The target was immunity protein 50 of a polymorphic toxin system from Paenibacillus.

Target sequence: MLPLSNKITLSSIDNSAKLELATRYLVRIKFTFGLTAVTKFRSHTSHFCVRKEQIEDFVHCINSQEKVIELQVNDSDGYIRIQFQKNNIIVRAQISGSYEDNIYIEFITGSKALLKFTGGLRDLLSFEDAY

Starting minibinder sequence: MSRLVEELRRDGFEIESDGEKYRVRRRGRVVEIEVRDPLVIARFPVRRGRSERVFTQEAFLDDEEDIEILLRRVRRVLS

This is the structural model for those sequences.
């Protein structure tokens, strides 16, 4: 059996940080992820619930390279934000669940890593449409 | 969990168990189901071009509606 990951990953250029979306669909809560922010010494995960249309729009806006693109959690302050700035792709995210669990992460990613990330999101949308 | 496995066997799926993990198989396709109280986690391998990706779905172990929704997806993936 191949060691397969259920994670859709976006890494920084220097591999010091990453975001991981684990496809965790609670059967009655649509598009629930475990969103994990990972650094050298720490990882922190919370639920990240969004609608299908938000994922579709997020991917579309990234492909169109809009100035600032955001995927906002519906029921908390959590988000993933992509900003194209000159030659940099800046990733910002807030891992939010409760007051004491708020984590902010910021890093620079590459265009290839971003393409793999949006590709993973498209694969998820295709799976949901098929099954 | 015994009800879920019984229904899948009744449907004709081959099931191998290893502790809290079950491999549910039909026609060369496999779904992995893992019990992690209070959840049941199904893992669906899906081929995308030359790579394979895994998608997961979670259901509450003691919720009959959750389990029925999970079973429906397992059946569709393995059909």
């Amino acid at each position: 059996m191949l060691p397969l990951s259920n994670k859709i990953t976006l890494s920084s250029i220097d591999n010091s940080a990453k975001l991981e979306l684990a496809t965790r669909y609670l059967v009655r809560i649509k598009f629930t992820f475990g969103l994990t922010a990972v650094t050298k010494f720490r990882s922190h995960t919370s639920h990240f619930c969004v609608r299908k249309e938000q994922i579709e729009d997020f991917v579309h806006c990234i492909n169109s390279q809009e100035k600032v693109i955001e995927l906002q959690v519906n029921d908390s302050d959590g988000y993933i934000r992509i900003q194209f700035q000159k030659n940099n792709i800046i990733v910002r995210a807030q891992i939010s669940g409760s007051y004491e669990d708020n984590i902010y992460i910021e890093f620079i990613t590459g265009s290839k890593a971003l393409l793999k990330f949006t590709g993973g999101l498209r694969d998820l949308l295709s799976f949901e449409d098929a099954y | 969990m015994s009800r879920l496995v019984e229904e899948l066997r009744r449907d004709g799926f081959e099931i191998e168990s290893d502790g809290e993990k079950y491999r549910v198989r039909r026609r060369g396709r496999v779904v992995e189901i893992e019990v992690r109280d209070p959840l049941v986690i199904a893992r669906f391998p899906v081929r995308r071009g030359r790579s394979e990706r895994v998608f997961t779905q979670e259901a509450f172990l003691d919720d009959e509606e959750d389990i029925e929704i999970l079973l429906r997806r397992v059946r569709r993936v393995l059909s």

Binding was never measured: every structure and outcome here is a computer prediction.

## Mutant 1: E58W

E58W was predicted to weaken binding relative to the starting design, which served as the first reference. Glu58, on the binder's fifth strand, had formed a salt bridge with the target's Arg24 and backbone hydrogen bonds with Tyr25 and Val27. Tryptophan is bulky and cannot supply that negative charge, which may explain why the mutant could not be placed reliably on the target.

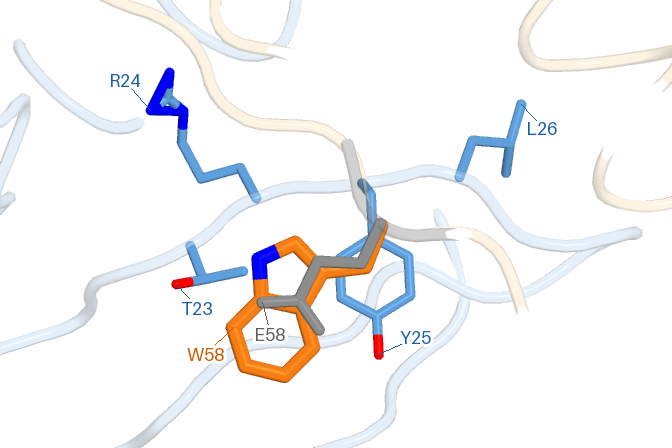
E58W beside Thr23, Arg24, Tyr25 and Leu26, with the old side chain in gray, the new one in orange and target residues in blue. Only one of the repeated predictions is pictured each time, with dashes for its possible hydrogen bonds; the text follows the consensus of the predictions, so the two can differ.

## Mutant 2: R29K/E58R/R73K

For R29K/E58R/R73K, predicted binding was much weaker, and no dependable complex emerged. The binder's Arg29 had only grazed the target's Tyr131, while Arg73, on the second helix, lay against Phe127 and paired with Glu128. Both lysines kept their positive charge, but E58R reversed a charge facing the target's Arg24. Repulsion there is plausible, though its share of the loss is unknown.

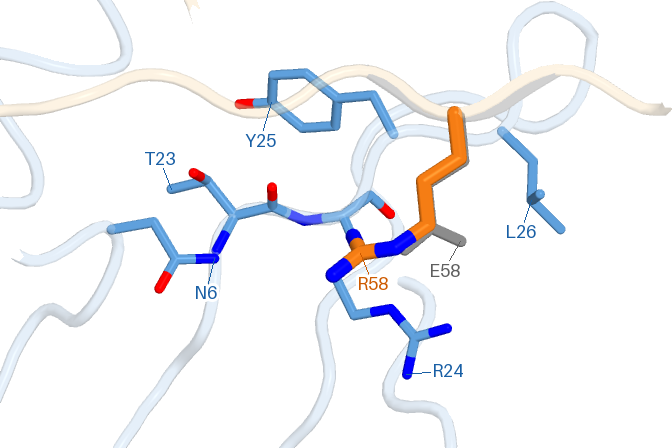
E58R, overlaid on the reference pose, near the target's Arg24, Tyr25 and Leu26.

## Mutant 3: F44H

F44H was predicted to weaken binding sharply. Phe44, on the binder's fourth strand, had rested against Phe127 of a target helix. With histidine, the binder's position became uncertain. A smaller, more polar ring is probably a poor partner for that hydrophobic side chain.

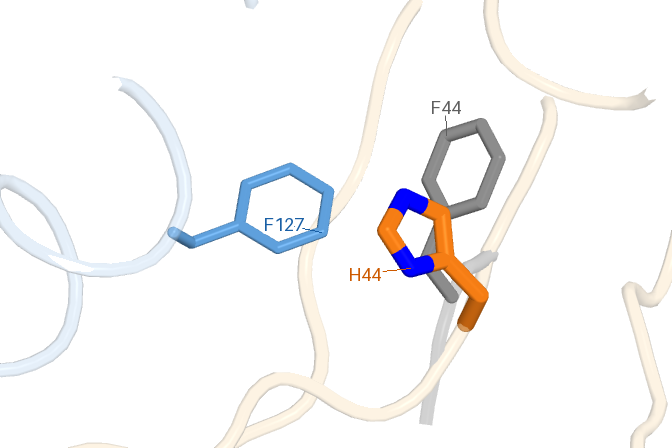
F44H, overlaid on the reference pose, next to the target's Phe127.

## Mutant 4: F55W

Modelled binding weakened with F55W. The binder's Phe55, on the fifth strand, had nestled among the target's Thr23, Asp123, Leu124 and Phe127. The mutant had no trustworthy bound arrangement, suggesting that tryptophan's double ring was too large or the wrong shape for this space.

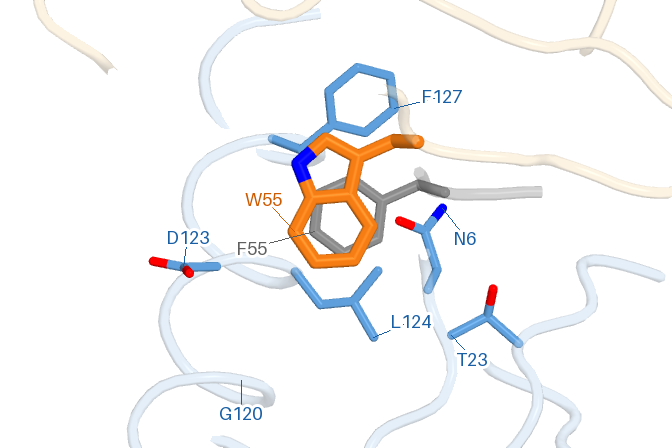
F55W among the target's Thr23, Asp123, Leu124 and Phe127.

## Mutant 5: R53E/I69A/R73A

R53E/I69A/R73A greatly weakened predicted binding and left the docking unresolved. In the reference, the binder's Arg53 formed a salt bridge with the target's Asp123, Ile69 touched Val27, and Arg73 met Phe127 and Glu128. The mutations set an acid opposite an acid and cut back the helix side chains to methyl groups. Any of these could have hurt.

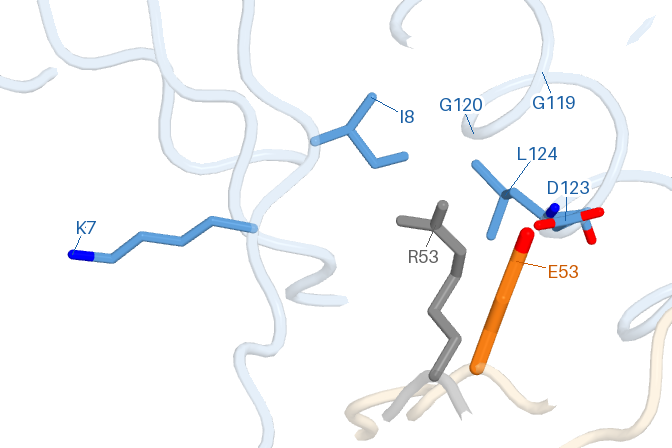
R53E, overlaid on the reference pose, near the target's Lys7, Ile8 and Asp123.

## Mutant 6: R53E/E65A/D66E

With R53E/E65A/D66E, binding was again predicted to be far weaker. Besides reversing the charge facing the target's Asp123, this mutant altered Glu65 and Asp66, binder helix residues that had paired with the target's Arg28. Alanine removed one charge and glutamate moved the other outward. No reliable complex was found, so disturbed charge pairing is a likely but unconfirmed cause.

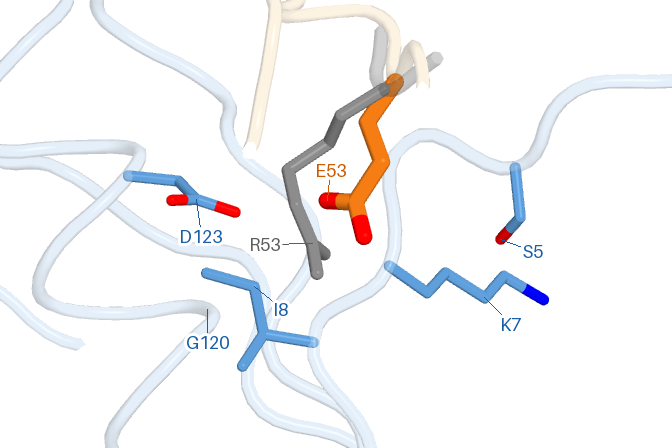
R53E, overlaid on the reference pose, near the target's Ser5, Lys7 and Asp123.

## Mutant 7: T56I

T56I was predicted to strengthen binding and became the reference. Thr56, midway along the binder's fifth strand, had hydrogen-bonded to the target's Thr23. Isoleucine instead lay against Asn6 and Arg24 and made backbone-to-backbone hydrogen bonds with Thr23 and Tyr25.

Isoleucine favors strand conformations and offers more nonpolar surface, so it may have seated the binder's strand more snugly against the target's. Nearby, the binder's Ile41 reached Arg24, Val54 reached Ser5 and Gln57 reached Phe127, although Val77 lost touch with Phe127.

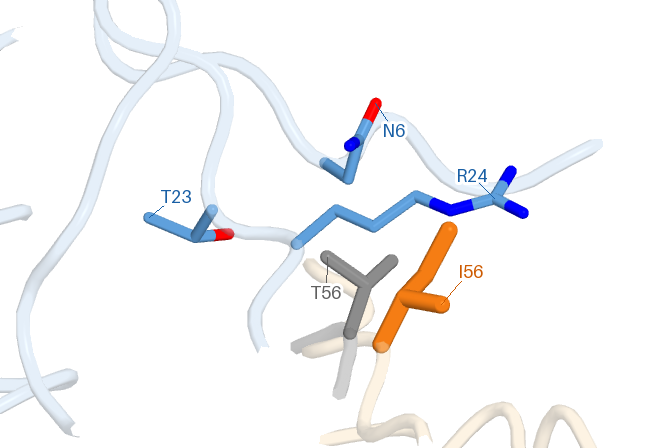
T56I beside the target's Asn6, Thr23 and Arg24.

## Mutant 8: F60I/R76V/V77K

A large loss of predicted binding followed F60I/R76V/V77K. The binder's Phe60 had covered the target's Leu26. On the second helix, Arg76 and Val77 had both contacted Tyr131, the target's last residue, with Arg76 also hydrogen-bonding to its backbone. The mutant found no convincing placement. Valine cannot make that side-chain hydrogen bond and lysine added charge at a nonpolar contact, but the effects could not be separated.

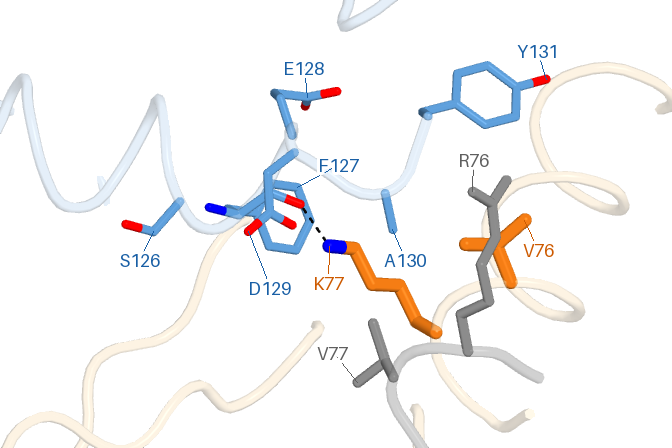
V77K and R76V near the target's Phe127, Glu128 and Tyr131.

## Mutant 9: Q57H

Q57H was predicted to weaken binding substantially. The binder's Gln57 had fitted against the target's Tyr25 and Phe127, whereas histidine only brushed Arg24, Tyr25 and Val27. The binder's Ile56 also lost its backbone bond to Thr23, and the contacts gained by Ile41 and Val54 disappeared.

New hydrogen bonds from the binder's Arg73 to the target backbone, and a restored contact between Val77 and Phe127, did not compensate. The rigid ring seems to have unsettled the strand pairing that flexible glutamine allowed.

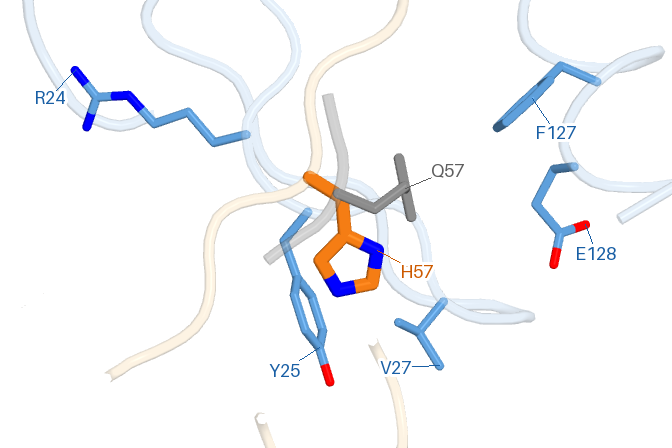
Q57H near the target's Arg24, Tyr25, Val27 and Phe127.

## Mutant 10: V54L/F55Y/V77F

V54L/F55Y/V77F was predicted to strengthen binding greatly, and all three mutations were carried forward. The binder's Tyr55 stayed against the target's Thr23, Leu124 and Phe127 and added a hydrogen bond to the backbone of Asp123. Tyrosine keeps phenylalanine's single ring while offering a hydroxyl, which may suit this site better than tryptophan's bulk.

Leu54 retained contacts with the target's Leu4 and Asn6 and the backbone bond to Ser5, and gained a backbone hydrogen bond to Thr23. Phe77 presented an aromatic ring to Tyr131, which also acquired a hydrogen bond from the binder's Arg29. Ile41 drew away from the target's Arg24. No single mutation could be credited with the gain.

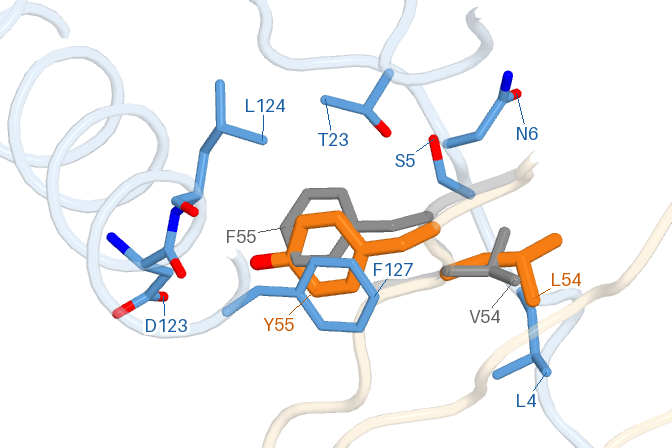
F55Y and V54L with the target's Leu4, Asn6, Thr23, Asp123 and Phe127.

## Mutant 11: R53D/E65H/I69W

Predicted binding fell steeply with R53D/E65H/I69W, and the complex was too uncertain to interpret. The binder's Arg53 and Glu65 had formed salt bridges with the target's Asp123 and Arg28, respectively, and Ile69 had sat against Val27 and Arg28. Losing those charge partners probably hurt, and tryptophan may have crowded the target loop.

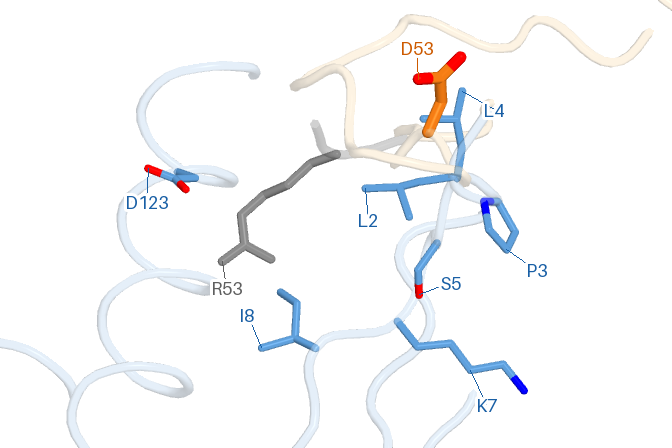
R53D, overlaid on the reference pose, near the target's Lys7, Ile8 and Asp123.

## Mutant 12: I41H/Q57Y/F77A

I41H/Q57Y/F77A was predicted to bind far more weakly than the reference. The binder's Ile41 had been at the fringe of the target's Arg24, Gln57 against Val27, and Phe77 against Tyr131. The mutant could not be docked with confidence. A ring at position 57 echoed Q57H, but stripping the ring from position 77 could also have contributed.

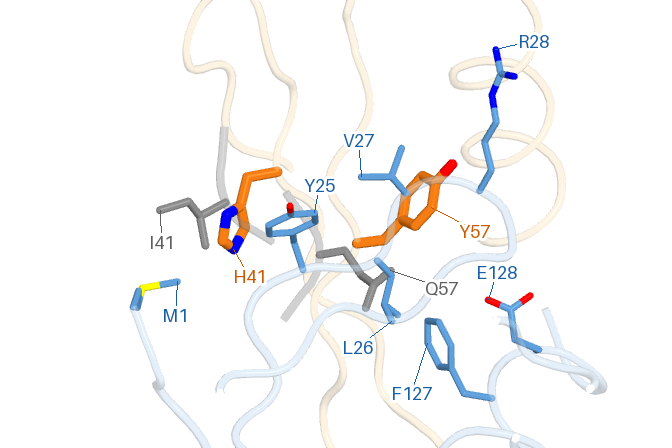
Q57Y and I41H near the target's Tyr25, Leu26, Val27 and Phe127.

## Mutant 13: F60Y

F60Y left predicted binding essentially unchanged and was not kept. At this position on the binder's fifth strand, tyrosine leaned on the target's Leu26 just as phenylalanine had. The hydroxyl found no new partner on the target and appeared merely to be tolerated.

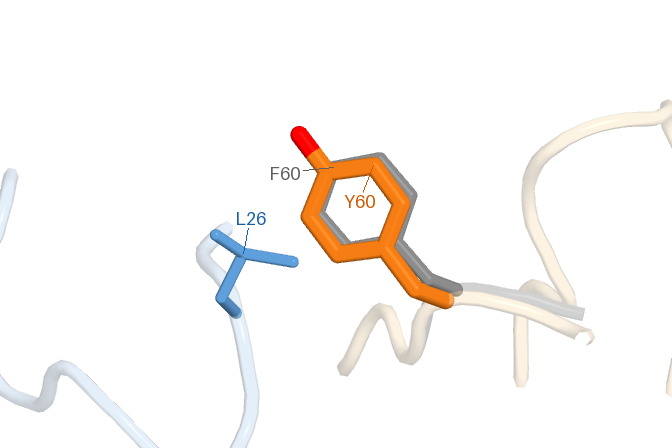
F60Y next to the target's Leu26.

## Mutant 14: I15V/R50W/L54T

I15V/R50W/L54T strengthened predicted binding and replaced the reference. Binder positions 15, on the first strand, and 50, in a loop, had no lasting target contact before or after. Thr54 preserved Leu54's contacts with the target's Leu4, Ser5, Asn6 and Thr23.

The differences lay elsewhere. The binder's Arg47 settled against Leu4, and Arg53 met Ile8 and hydrogen-bonded to the backbone of Lys7. Arg73 was no longer close to the target's like-charged Lys30, while Gln57 lost its contact with Val27. An indirect adjustment of the loop and strand is possible, but the mutated residues' own contacts did not explain the gain.

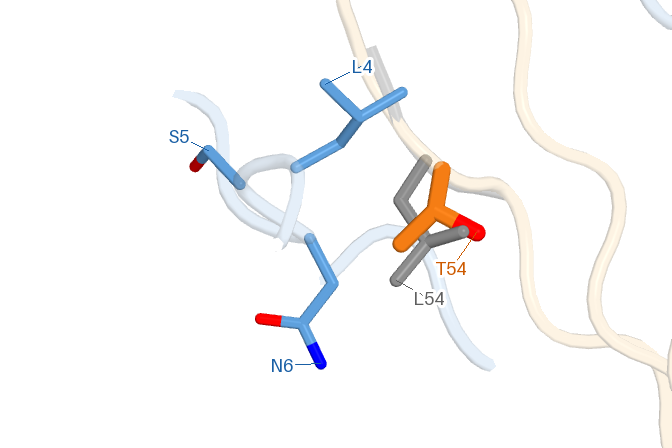
L54T beside the target's Leu4, Ser5 and Asn6.

## Mutant 15: R47E/I56R/F60L

The prediction for R47E/I56R/F60L was much weaker binding, with no well-defined complex. The binder's Arg47 had touched the target's Leu4, Ile56 had lain against Asn6 and Arg24, and Phe60 against Leu26. Arginine at 56 would bring a positive charge beside Arg24, a plausible liability. The loop's charge reversal and the smaller side chain at 60 may also have mattered.

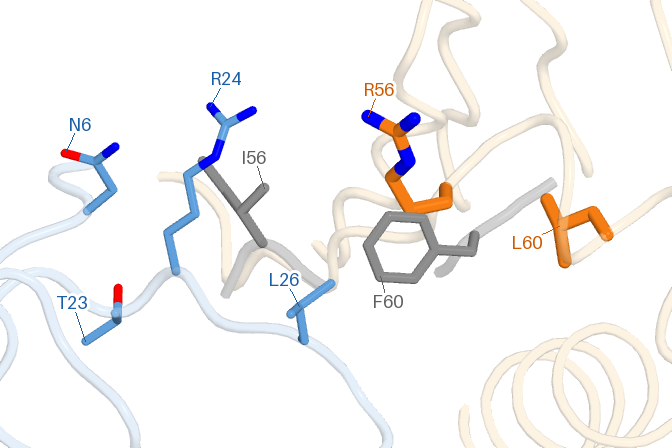
I56R and F60L, overlaid on the reference pose, near the target's Asn6, Arg24 and Leu26.

## Mutant 16: R48P/S51D/E65R

R48P/S51D/E65R was predicted to weaken binding. In the binder's loop, Ser51 had hydrogen-bonded to the target's Asp123, but aspartate made only glancing contact, and proline removed Arg48's faint contact with the same residue. Arg65 still touched the target's Arg28, with like charges now replacing a salt bridge.

The binder's Arg73 also returned to the vicinity of Lys30, while Ile41 regained contact with Arg24. Overall, poorer charge matching was the likeliest explanation.

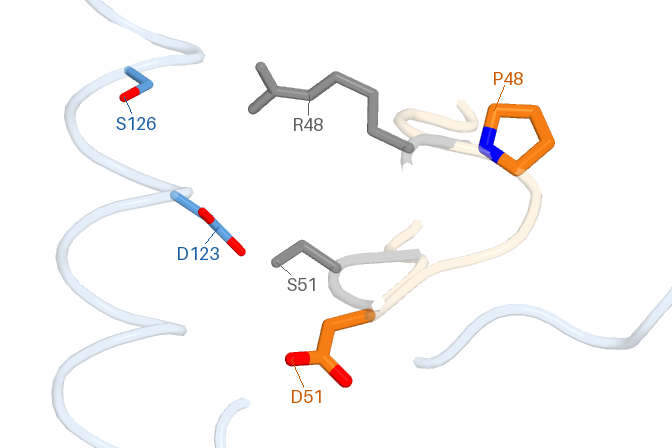
S51D and R48P near the target's Asp123 and Ser126.

## Mutant 17: Y55F/I56T/F77V

Y55F/I56T/F77V, which restored three starting residues, was predicted to weaken binding severely. The binder's Phe55 occupied the same site but lacked the hydrogen bond to the backbone of the target's Asp123. Thr56 kept a backbone bond to Thr23 but lost the pairing with Tyr25 and the contacts with Asn6 and Arg24. Val77 touched both Phe127 and Tyr131.

The binder's Arg47 and Arg53 also let go of Leu4 and Ile8, and relief of a like-charge approach between Arg43 and the target's Arg24 did not make up for it. The result supported Tyr55, Ile56 and Phe77 as a group, though only Ile56 had been tested alone.

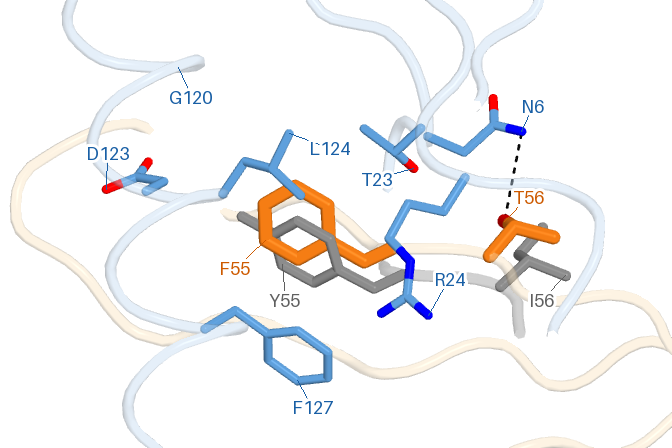
Y55F and I56T with the target's Asn6, Thr23, Arg24, Asp123 and Phe127.

## Mutant 18: L39K/F44L/R47M

With L39K/F44L/R47M, modelled binding was far weaker and the binder's placement doubtful. Its Leu39 had skimmed the target's Leu26, Phe44 had met Phe127, and Arg47 had rested on Leu4. Losing the phenyl ring at 44 recalled F44H, although the added charge at 39 and the lost charge at 47 remained possible causes.

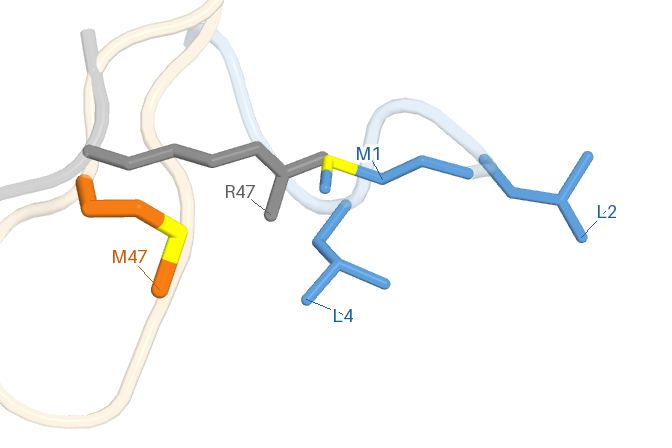
R47M near the target's Met1, Leu2 and Leu4.

## What the target wants

The best design was mutant 14, carrying I15V/R50W/V54T/F55Y/T56I/V77F relative to the start. Its interface was modelled with confidence, and its predicted binding was far stronger than the starting design's.

Final sequence: MSRLVEELRRDGFEVESDGEKYRVRRRGRVVEIEVRDPLVIARFPVRRGWSERTYIQEAFLDDEEDIEILLRRVRRFLS

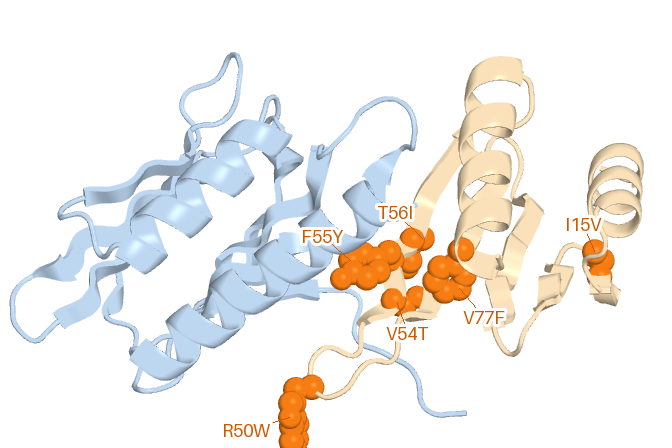
The whole final complex, with the target in pale blue, the binder in pale orange and side chains that differ from the start as orange spheres.

The predictions favored a binder strand whose backbone, at positions 54, 56 and 58, paired with the target's Ser5 and the stretch from Thr23 to Val27. Along it, they preferred isoleucine to threonine at 56, glutamine to histidine at 57, and glutamate at 58 facing Arg24. Position 54 accepted valine, leucine or threonine, and position 60 either phenylalanine or tyrosine against Leu26.

Around the target's Phe127, the predictions favored phenylalanine at binder position 44 and a single aromatic ring at 55, where the best design's tyrosine also bonded to the backbone of Asp123. That design placed Phe77 against Tyr131 and Ile69 against Val27. It matched charges too, with Arg53 facing Asp123, Arg73 facing Glu128, and Asp63, Glu65 and Asp66 around Arg28. Evidence for these last preferences came from combined mutations or from the modelled contacts alone.

The clearest things to avoid, by these predictions, were histidine at 44 or 57 and tryptophan at 55 or 58. Every mutant that brought an acidic side chain toward the target's Asp123, or a new arginine toward Arg24 or Arg28, was also predicted to bind more weakly.